A methionine lies on a helix at the heart of this site, with a glutamate and a leucine nearby, so a binder meets greasy and charged surface side by side. The target is a phosphate ABC transporter substrate-binding protein from Alteromonadales, possibly just one domain of it, and the binder is a nanobody. All structures here are modeled, so every effect on binding is a prediction, not a measurement.

Target sequence: MKKLLILASALYLQAAFVQAEVVVIGNTSITSTLSASEVKNLFLGKRKSLPDGTKIAVIEQAKDSPVREAFHSKFTKKTQAQLSSYWTRLVFTGKGKMPEEVSNSEEIINMISTNPGLIGYIDSSEVTDGIVVLAK

Starting nanobody: QVQLQESGGGLVQPGGSLRLSCTASESISNGHYAGWYRQISGKERELVARIYIYSRRTDYSDSVKGRFTITRDNTKNTVYLQMNSLKRGDTAVYYCNARVFEDGEFEDIWGQGTQVTVSS

This is the structural model for those sequences.
Amino acid sequence: MKKLLILASALYLQAAFVQAEVVVIGNTSITSTLSASEVKNLFLGKRKSLPDGTKIAVIEQAKDSPVREAFHSKFTKKTQAQLSSYWTRLVFTGKGKMPEEVSNSEEIINMISTNPGLIGYIDSSEVTDGIVVLAK
Amino acid sequence: QVQLQESGGGLVQPGGSLRLSCTASESISNGHYAGWYRQISGKERELVARIYIYSRRTDYSDSVKGRFTITRDNTKNTVYLQMNSLKRGDTAVYYCNARVFEDGEFEDIWGQGTQVTVSS
Repeated sequence: MKKLLILASALYLQAAFVQAEVVVIGNTSITSTLSASEVKNLFLGKRKSLPDGTKIAVIEQAKDSPVREAFHSKFTKKTQAQLSSYWTRLVFTGKGKMPEEVSNSEEIINMISTNPGLIGYIDSSEVTDGIVVLAK
Repeated sequence: QVQLQESGGGLVQPGGSLRLSCTASESISNGHYAGWYRQISGKERELVARIYIYSRRTDYSDSVKGRFTITRDNTKNTVYLQMNSLKRGDTAVYYCNARVFEDGEFEDIWGQGTQVTVSS
């Protein structure tokens, strides 16, 4: 009884350590990684190209996605409310356009694998052939 | 620029069926989704059905779910809307739409529209 409860607790703790990790992904043609600062600037619309001049657009997860919340907490340091206010100001003043929202990681992966001009993010457990991880 | 051409609209009795077609002038390999919107006279254009280019997932408005079916034929660059059990409230101009990625941006491409009239 006590040994079975300890084993169940250990399995529970192991499951608690296996949490979704967000990774920034791009097309296999991209040969360098991105710094956290570069990721932030791309996803806030402050830059529209890689350092080598490659023109890119970013893809967002849906607003209710836990992956989106995790990404912005890690890379842009904005809550969803702060992010909404940020983009509302940029769009209203004509200084930016909302990034495309794609609600399905399979679609994100397929779009990125076929288009070198796209960068997105997914749960690390969904990384597959045909894309590269640009930042963790 | 990709151009969209609708066909298949017309007059039909309540309970009848129509199949709309939308042919793109070139492959939408850099597309997010394609679909159909409609504009009922005096109202704003509204989503009817959407198909996602890569996953082939589909979305429908509640008013057409179970009656309309969107499909895609990649070999013909064509998206179809099969409309069954048509009601008088389905009378509208139906517009084909594609959300494409070109020159570093996503943009909407629209057809000219096709009239569907449900009347006895």

Numbering runs sequentially along each chain and follows no antibody scheme. The nanobody's CDR1 and CDR3 loops both reach that methionine, the target's Met111, while CDR2 lies along the same helix. The starting design serves as the current lead until a variant improves on it. Every substitution is in the binder.

The first round changes phenylalanine 101 to threonine and glutamate 105 to aspartate, both in CDR3. Phe101 rests against the target's Ala57, Asn115 and Leu118, and Glu105 forms a salt bridge with its Lys97. The pair is strongly disfavored by the calculation. No reliable bound structure emerges. Losing a large hydrophobic ring is a plausible cause, but this round cannot separate the two changes.

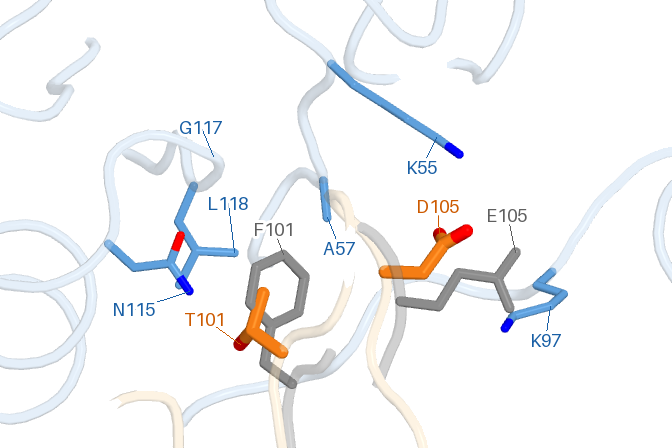
Phenylalanine 101 to threonine and glutamate 105 to aspartate near the target's Ala57, Lys97 and Leu118, with old side chains gray, new ones orange and target residues blue. Here and below, any dashes link polar atoms that lie close in one sampled model; the description keeps to bonds found in a majority of the models.

Next comes arginine 99 to histidine, in CDR3. Arg99 lies against the target's Glu100 and pairs with its charge. Predicted affinity is lower. His99 makes a hydrogen bond to Glu100 in place of the salt bridge; elsewhere, the binder's Asp103 gains a salt bridge to the target's Lys55, and its Tyr52 loses contact with the target's Glu107. A short, mostly neutral histidine probably complements Glu100 less well than arginine does.

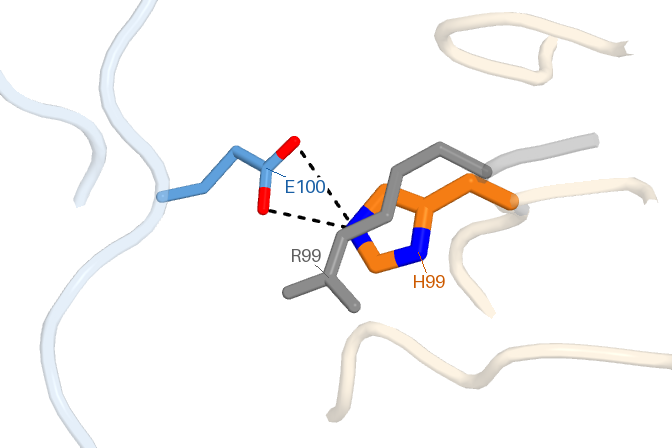
Arginine 99 to histidine beside the target's Glu100.

Phenylalanine 101 to leucine is then combined with phenylalanine 106 to leucine. The first ring touches the target's Ala57, Asn115 and Leu118, and the second covers its Glu100, Met111 and Leu118. This variant is expected to be a much weaker binder, and its placement on the target is uncertain. Leucine is still hydrophobic, so ring size or flatness may matter at one or both positions.

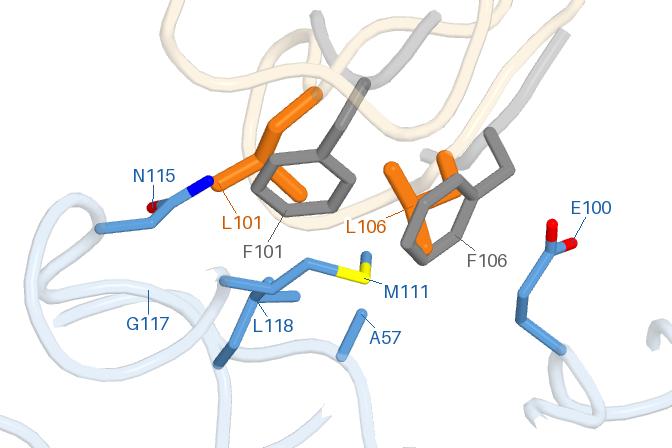
Phenylalanines 101 and 106 to leucine, around the target's Ala57, Met111 and Leu118.

The following round pairs aspartate 103 to glutamate with glutamate 105 to aspartate. Asp103 has a backbone hydrogen bond with the target's Lys55, and Glu105 pairs with its Lys97. Predicted affinity is about the same, so neither substitution is kept. The new Glu103 finds no consistent partner, while Asp105 preserves the salt bridge. Either acid apparently reaches Lys97, which casts suspicion on the threonine in the first round.

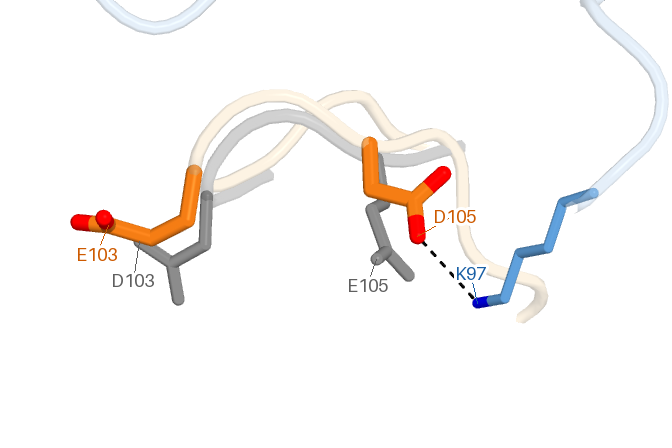
Aspartate 103 to glutamate and glutamate 105 to aspartate, with the target's Lys97.

Phenylalanine 101 to arginine puts a long, charged side chain where the ring meets the target's Ala57, Asn115 and Leu118. The predicted effect is strongly negative. The model cannot settle on a binding arrangement, perhaps because this largely nonpolar patch offers no acid to compensate for burying a positive charge.

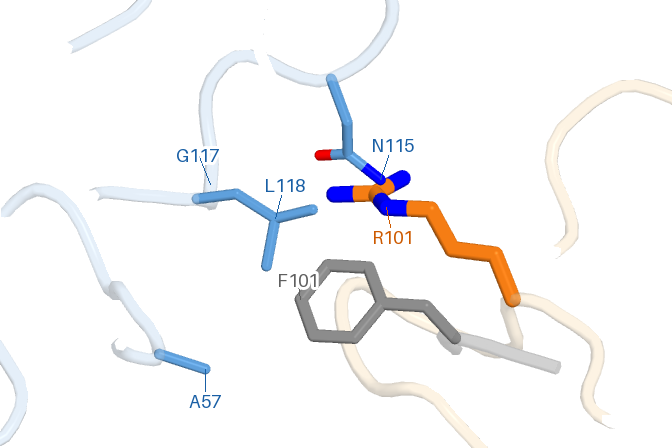
Phenylalanine 101 to arginine, overlaid on the earlier design's pose near the target's Ala57, Asn115 and Leu118.

In CDR2, tyrosine 52 to phenylalanine removes the hydroxyl from a ring that leans on the target's Glu107. The predicted effect is neutral, and the current lead stands. Phe52 keeps that contact, and the binder's Asp103 picks up a salt bridge to the target's Lys55. The hydroxyl seems dispensable.

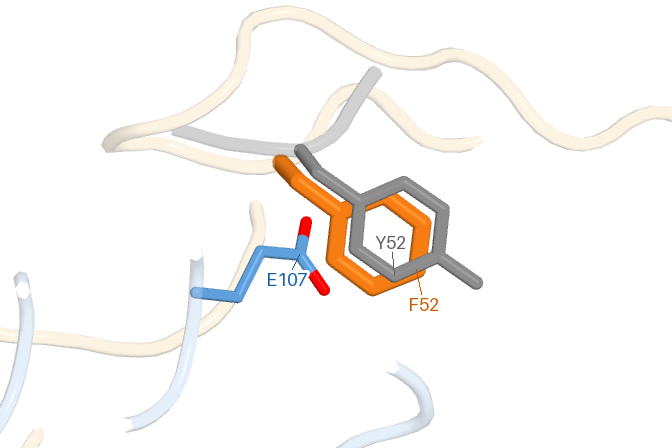
Tyrosine 52 to phenylalanine beside the target's Glu107.

Another CDR2 round combines tyrosine 52 to leucine with tyrosine 54 to histidine. Tyr52 touches the target's Glu107, while Tyr54 lies over its Asn110 and Met111 and hydrogen-bonds to Thr114. The variant is a better predicted binder and becomes the current lead, with both substitutions.

Leu52 still touches Glu107. His54 contacts Glu107, Asn110 and Met111, and adds a backbone hydrogen bond with Glu107. The binder's Ser55 trades its packing against Glu107 for a backbone hydrogen bond, and its Asn30 gains one with the target's Asn115, although Arg57 lets go of the target's Ser103 and Glu107. Smaller side chains may let the loop sit more comfortably on the helix, but the credit belongs to the pair.

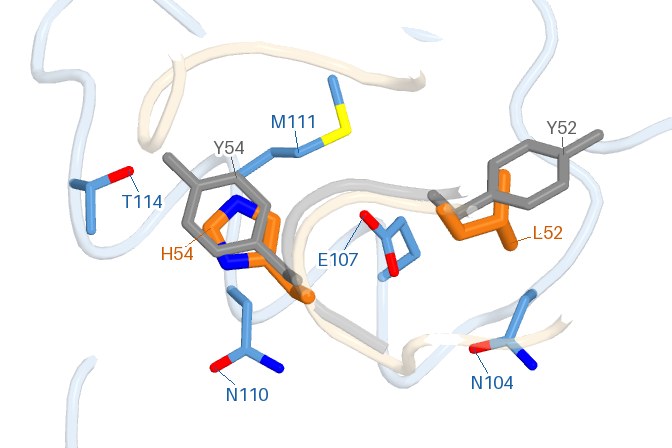
Tyrosine 52 to leucine and tyrosine 54 to histidine, along the target's Glu107, Asn110, Met111 and Thr114.

Asparagine 30 to serine alters the CDR1 residue that now has a backbone hydrogen bond with the target's Asn115. The calculation shows no real preference, and Asn30 stays. Ser30 makes the same bond, as is reasonable for an interaction that need not depend on this side chain.

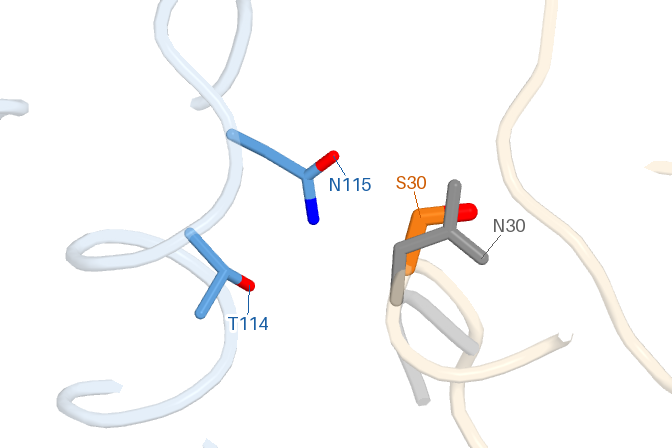
Asparagine 30 to serine near the target's Thr114 and Asn115.

Also in CDR1, serine 29 to asparagine is tried with tyrosine 33 to histidine. Ser29 only grazes the target's Thr114, and Tyr33 only grazes its Glu100. Predicted affinity is far lower, with no dependable model of the complex. Such marginal contacts do not explain the loss; one or both residues may help hold the binding loops in shape.

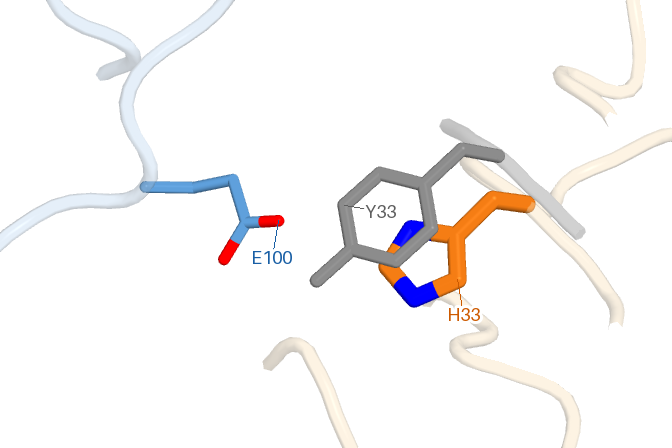
Tyrosine 33 to histidine near the target's Glu100.

The next round joins isoleucine 53 to leucine, in CDR2, with phenylalanine 106 to histidine. Ile53 has a backbone hydrogen bond with the target's Glu107, and Phe106 covers its Glu100, Met111 and Leu118. The result is a much poorer predicted binder. The nanobody docks differently, with His106 against the target's Val132 and Leu53 making no lasting contact. A polar ring may suit Met111 and Leu118 badly, though the change at 53 could contribute.

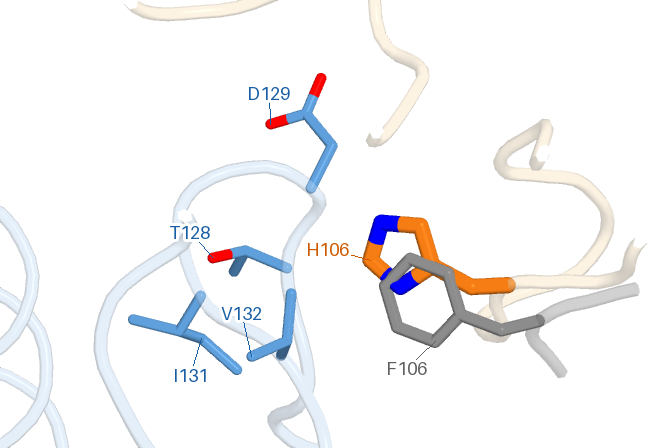
Phenylalanine 106 to histidine near the target's Thr128, Asp129, Ile131 and Val132, with the earlier binder overlaid on the variant's pose.

Phenylalanine 101 to glutamine replaces the ring, which in the current lead touches the target's Ala57, Asn115, Gly117 and Leu118, with a neutral amide. The calculation strongly disfavors it and yields no convincing complex. Charge therefore seems not to be arginine's only problem: a flexible polar chain also appears a poor substitute for a flat ring.

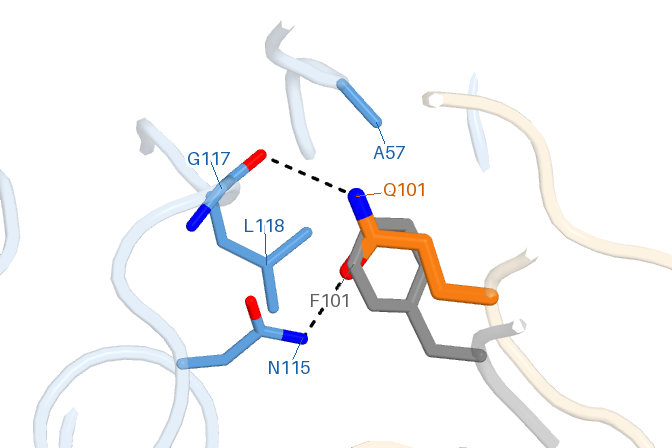
Phenylalanine 101 to glutamine among the target's Ala57, Asn115, Gly117 and Leu118.

Glycine 104 to phenylalanine adds a large side chain in CDR3, where the glycine just brushes the target's Ala57. This design is expected to be a stronger binder, and it takes over as the current lead. Phe104 settles against the target's Lys55, Ile56 and Gly117, and the binder's Phe106 now also reaches Ile59. The ring probably buries surface that glycine leaves uncovered, extending the hydrophobic contact beside Phe101.

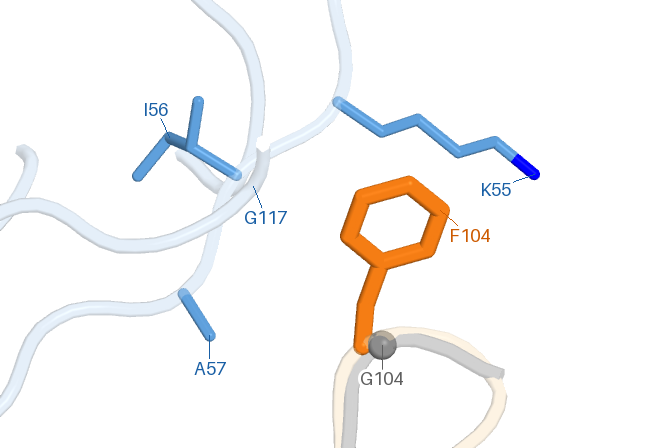
Glycine 104 to phenylalanine beside the target's Lys55, Ile56, Ala57 and Gly117.

Glycine 31 to valine, in CDR1, comes together with phenylalanine 106 to leucine. Gly31 has only a glancing contact with the target's Met111, whereas Phe106 spans its Ile59, Glu100, Met111 and Leu118. The predicted effect is large and negative, and the binding geometry becomes uncertain. Leucine may underfill the space, or valine may crowd or strain CDR1. Every variant lacking Phe106 has fared badly, but each carries a second substitution.

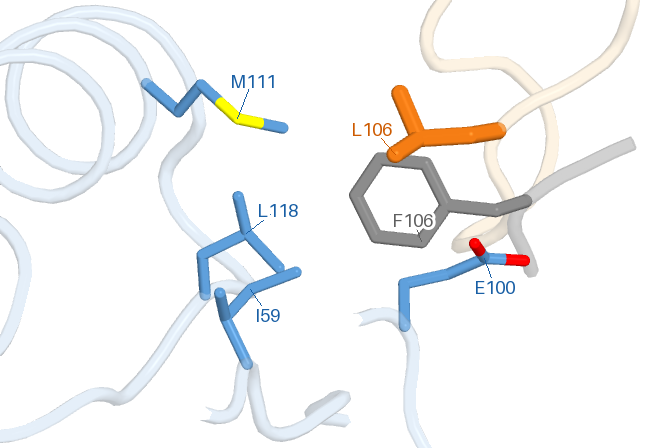
Phenylalanine 106 to leucine, with the target's Ile59, Glu100, Met111 and Leu118.

Glutamate 107 to threonine changes the binder's own Glu107, a CDR3 residue with no regular target contact. Predicted affinity is essentially unchanged, and the substitution is dropped. Thr107 also stays clear of the target, which likely explains the indifference.

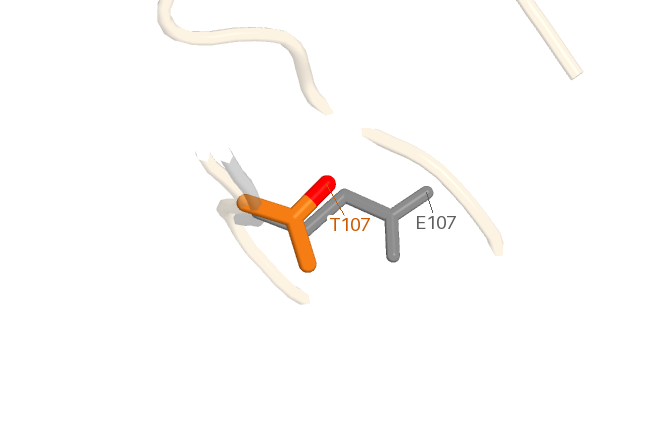
The binder's glutamate 107 to threonine, with no target residue close enough to draw.

Phenylalanine 101 to tyrosine adds a hydroxyl to the ring that sits against the target's Ala57, Asn115 and Leu118. The variant is expected to bind about as well as the current lead, which is retained. Tyr101 keeps those contacts and hydrogen-bonds to the backbone of the target's Pro116. The ring appears to do the work, and the new bond may only repay the cost of taking the hydroxyl out of water.

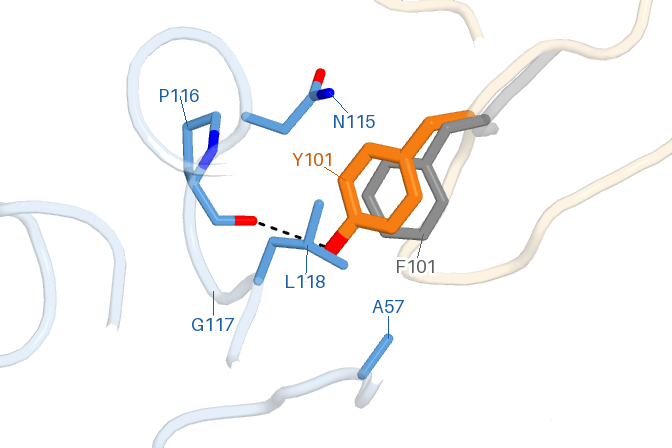
Phenylalanine 101 to tyrosine near the target's Ala57, Asn115, Pro116 and Leu118.

Phenylalanine 101 to threonine now appears alone, again replacing the ring that contacts the target's Ala57, Asn115 and Leu118. It is disfavored by the calculation. Thr101 hydrogen-bonds to Asn115 but loses the ring's packing; the binder's Asn30 also loses its bond to Asn115, and Phe104 comes away from the target's Ile56. Threonine is presumably too small to cover the patch. The penalty is milder than in the first round, but the rest of the binder differs too.

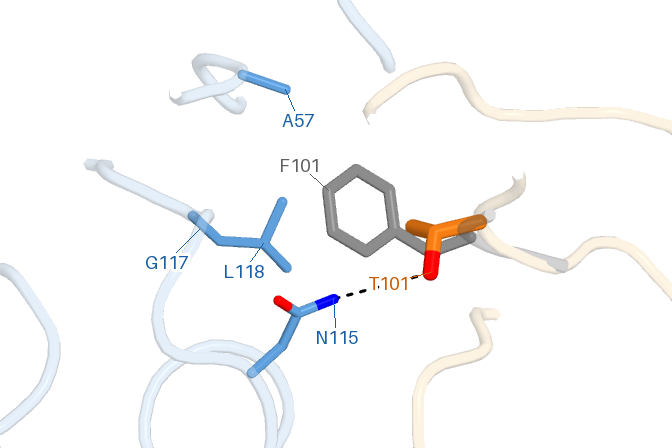
Phenylalanine 101 to threonine beside the target's Ala57, Asn115, Gly117 and Leu118.

Leucine 52 to alanine trims the CDR2 side chain that rests against the target's Glu107. Predicted affinity is higher, and this becomes the current lead. Ala52 scarcely reaches Glu107, but its neighbors adjust: Ser55 nestles against Glu107, Arg57 regains its hydrogen bond to the target's Ser103, and His54 shifts its backbone hydrogen bond from Glu107 to Asn110. The backbone bonds of Asn30 and Ile53 are lost. Less bulk at 52 may leave room for the loop's polar residues to fit the helix.

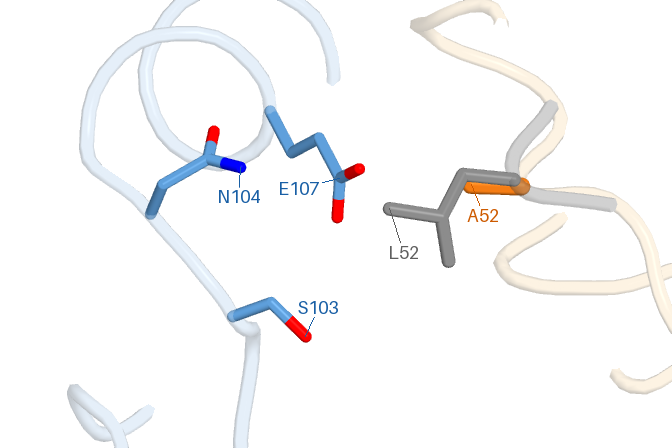
Leucine 52 to alanine near the target's Ser103, Asn104 and Glu107.

In CDR1, histidine 32 to leucine replaces a residue that hydrogen-bonds to the target's Glu100 and lies against its Glu100, Val102 and Met111. The variant is a poorer predicted binder, so His32 stays. Leu32 touches the same residues but cannot make the hydrogen bond, and the binder's His54 loses its bond to the target's Asn110 and its contact with Met111 and Thr114. This spot probably needs polarity as well as bulk.

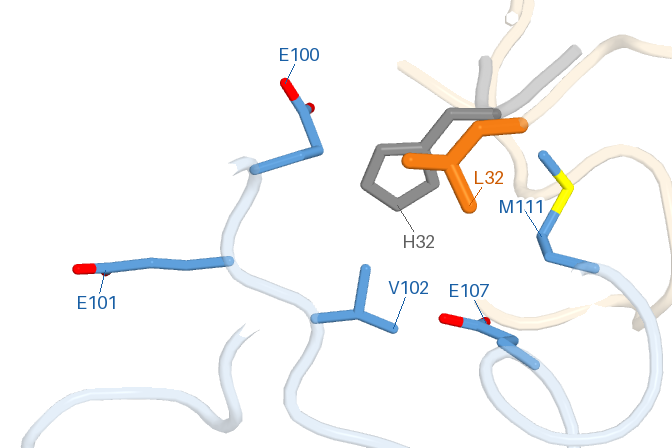
Histidine 32 to leucine among the target's Glu100, Val102 and Met111.

The best design overall carries tyrosine 52 to alanine (by way of leucine), tyrosine 54 to histidine and glycine 104 to phenylalanine. It is expected to be a much stronger binder than the starting nanobody, and its interface is modeled with confidence.

Final nanobody: QVQLQESGGGLVQPGGSLRLSCTASESISNGHYAGWYRQISGKERELVARIAIHSRRTDYSDSVKGRFTITRDNTKNTVYLQMNSLKRGDTAVYYCNARVFEDFEFEDIWGQGTQVTVSS

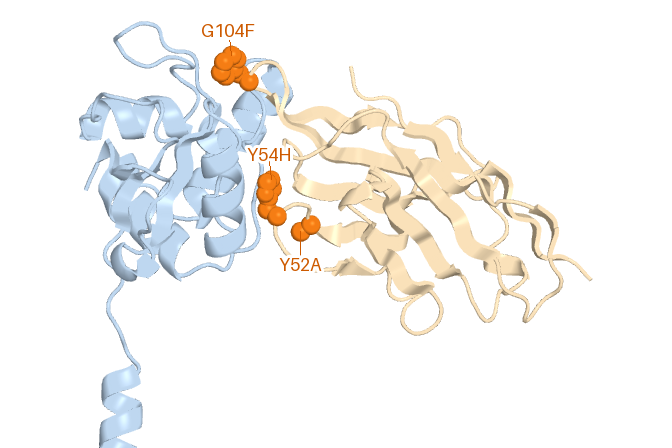
The whole final complex, with the target pale blue, the binder pale orange and side chains that differ from the start as orange spheres.

Against this target, the predictions favor a CDR3 rich in aromatic rings. The binder's position 101 wants phenylalanine or tyrosine over the target's Ala57, Asn115 and Leu118, and position 104 benefits from phenylalanine against Lys55, Ile56 and Gly117. Phe106, over the target's Ile59, Met111 and Leu118, looks worth keeping, although it is never changed alone.

Around those rings, the predictions favor polar partners. The target's Glu100 is best served by the binder's Arg99 and His32, and its Lys97 pairs with either acid at position 105. Along the helix, a compact CDR2 is preferred, with alanine at 52 and histidine at 54, the latter introduced only as part of a pair. In that arrangement the binder's Ser55 and Arg57 engage the target's Glu107.

The calculations argue against small or nonaromatic polar side chains at the binder's position 101, against giving up the charge at 99 or the hydrogen bond at 32, and against assuming that lightly contacting CDR1 residues such as Ser29 and Tyr33 are free to change.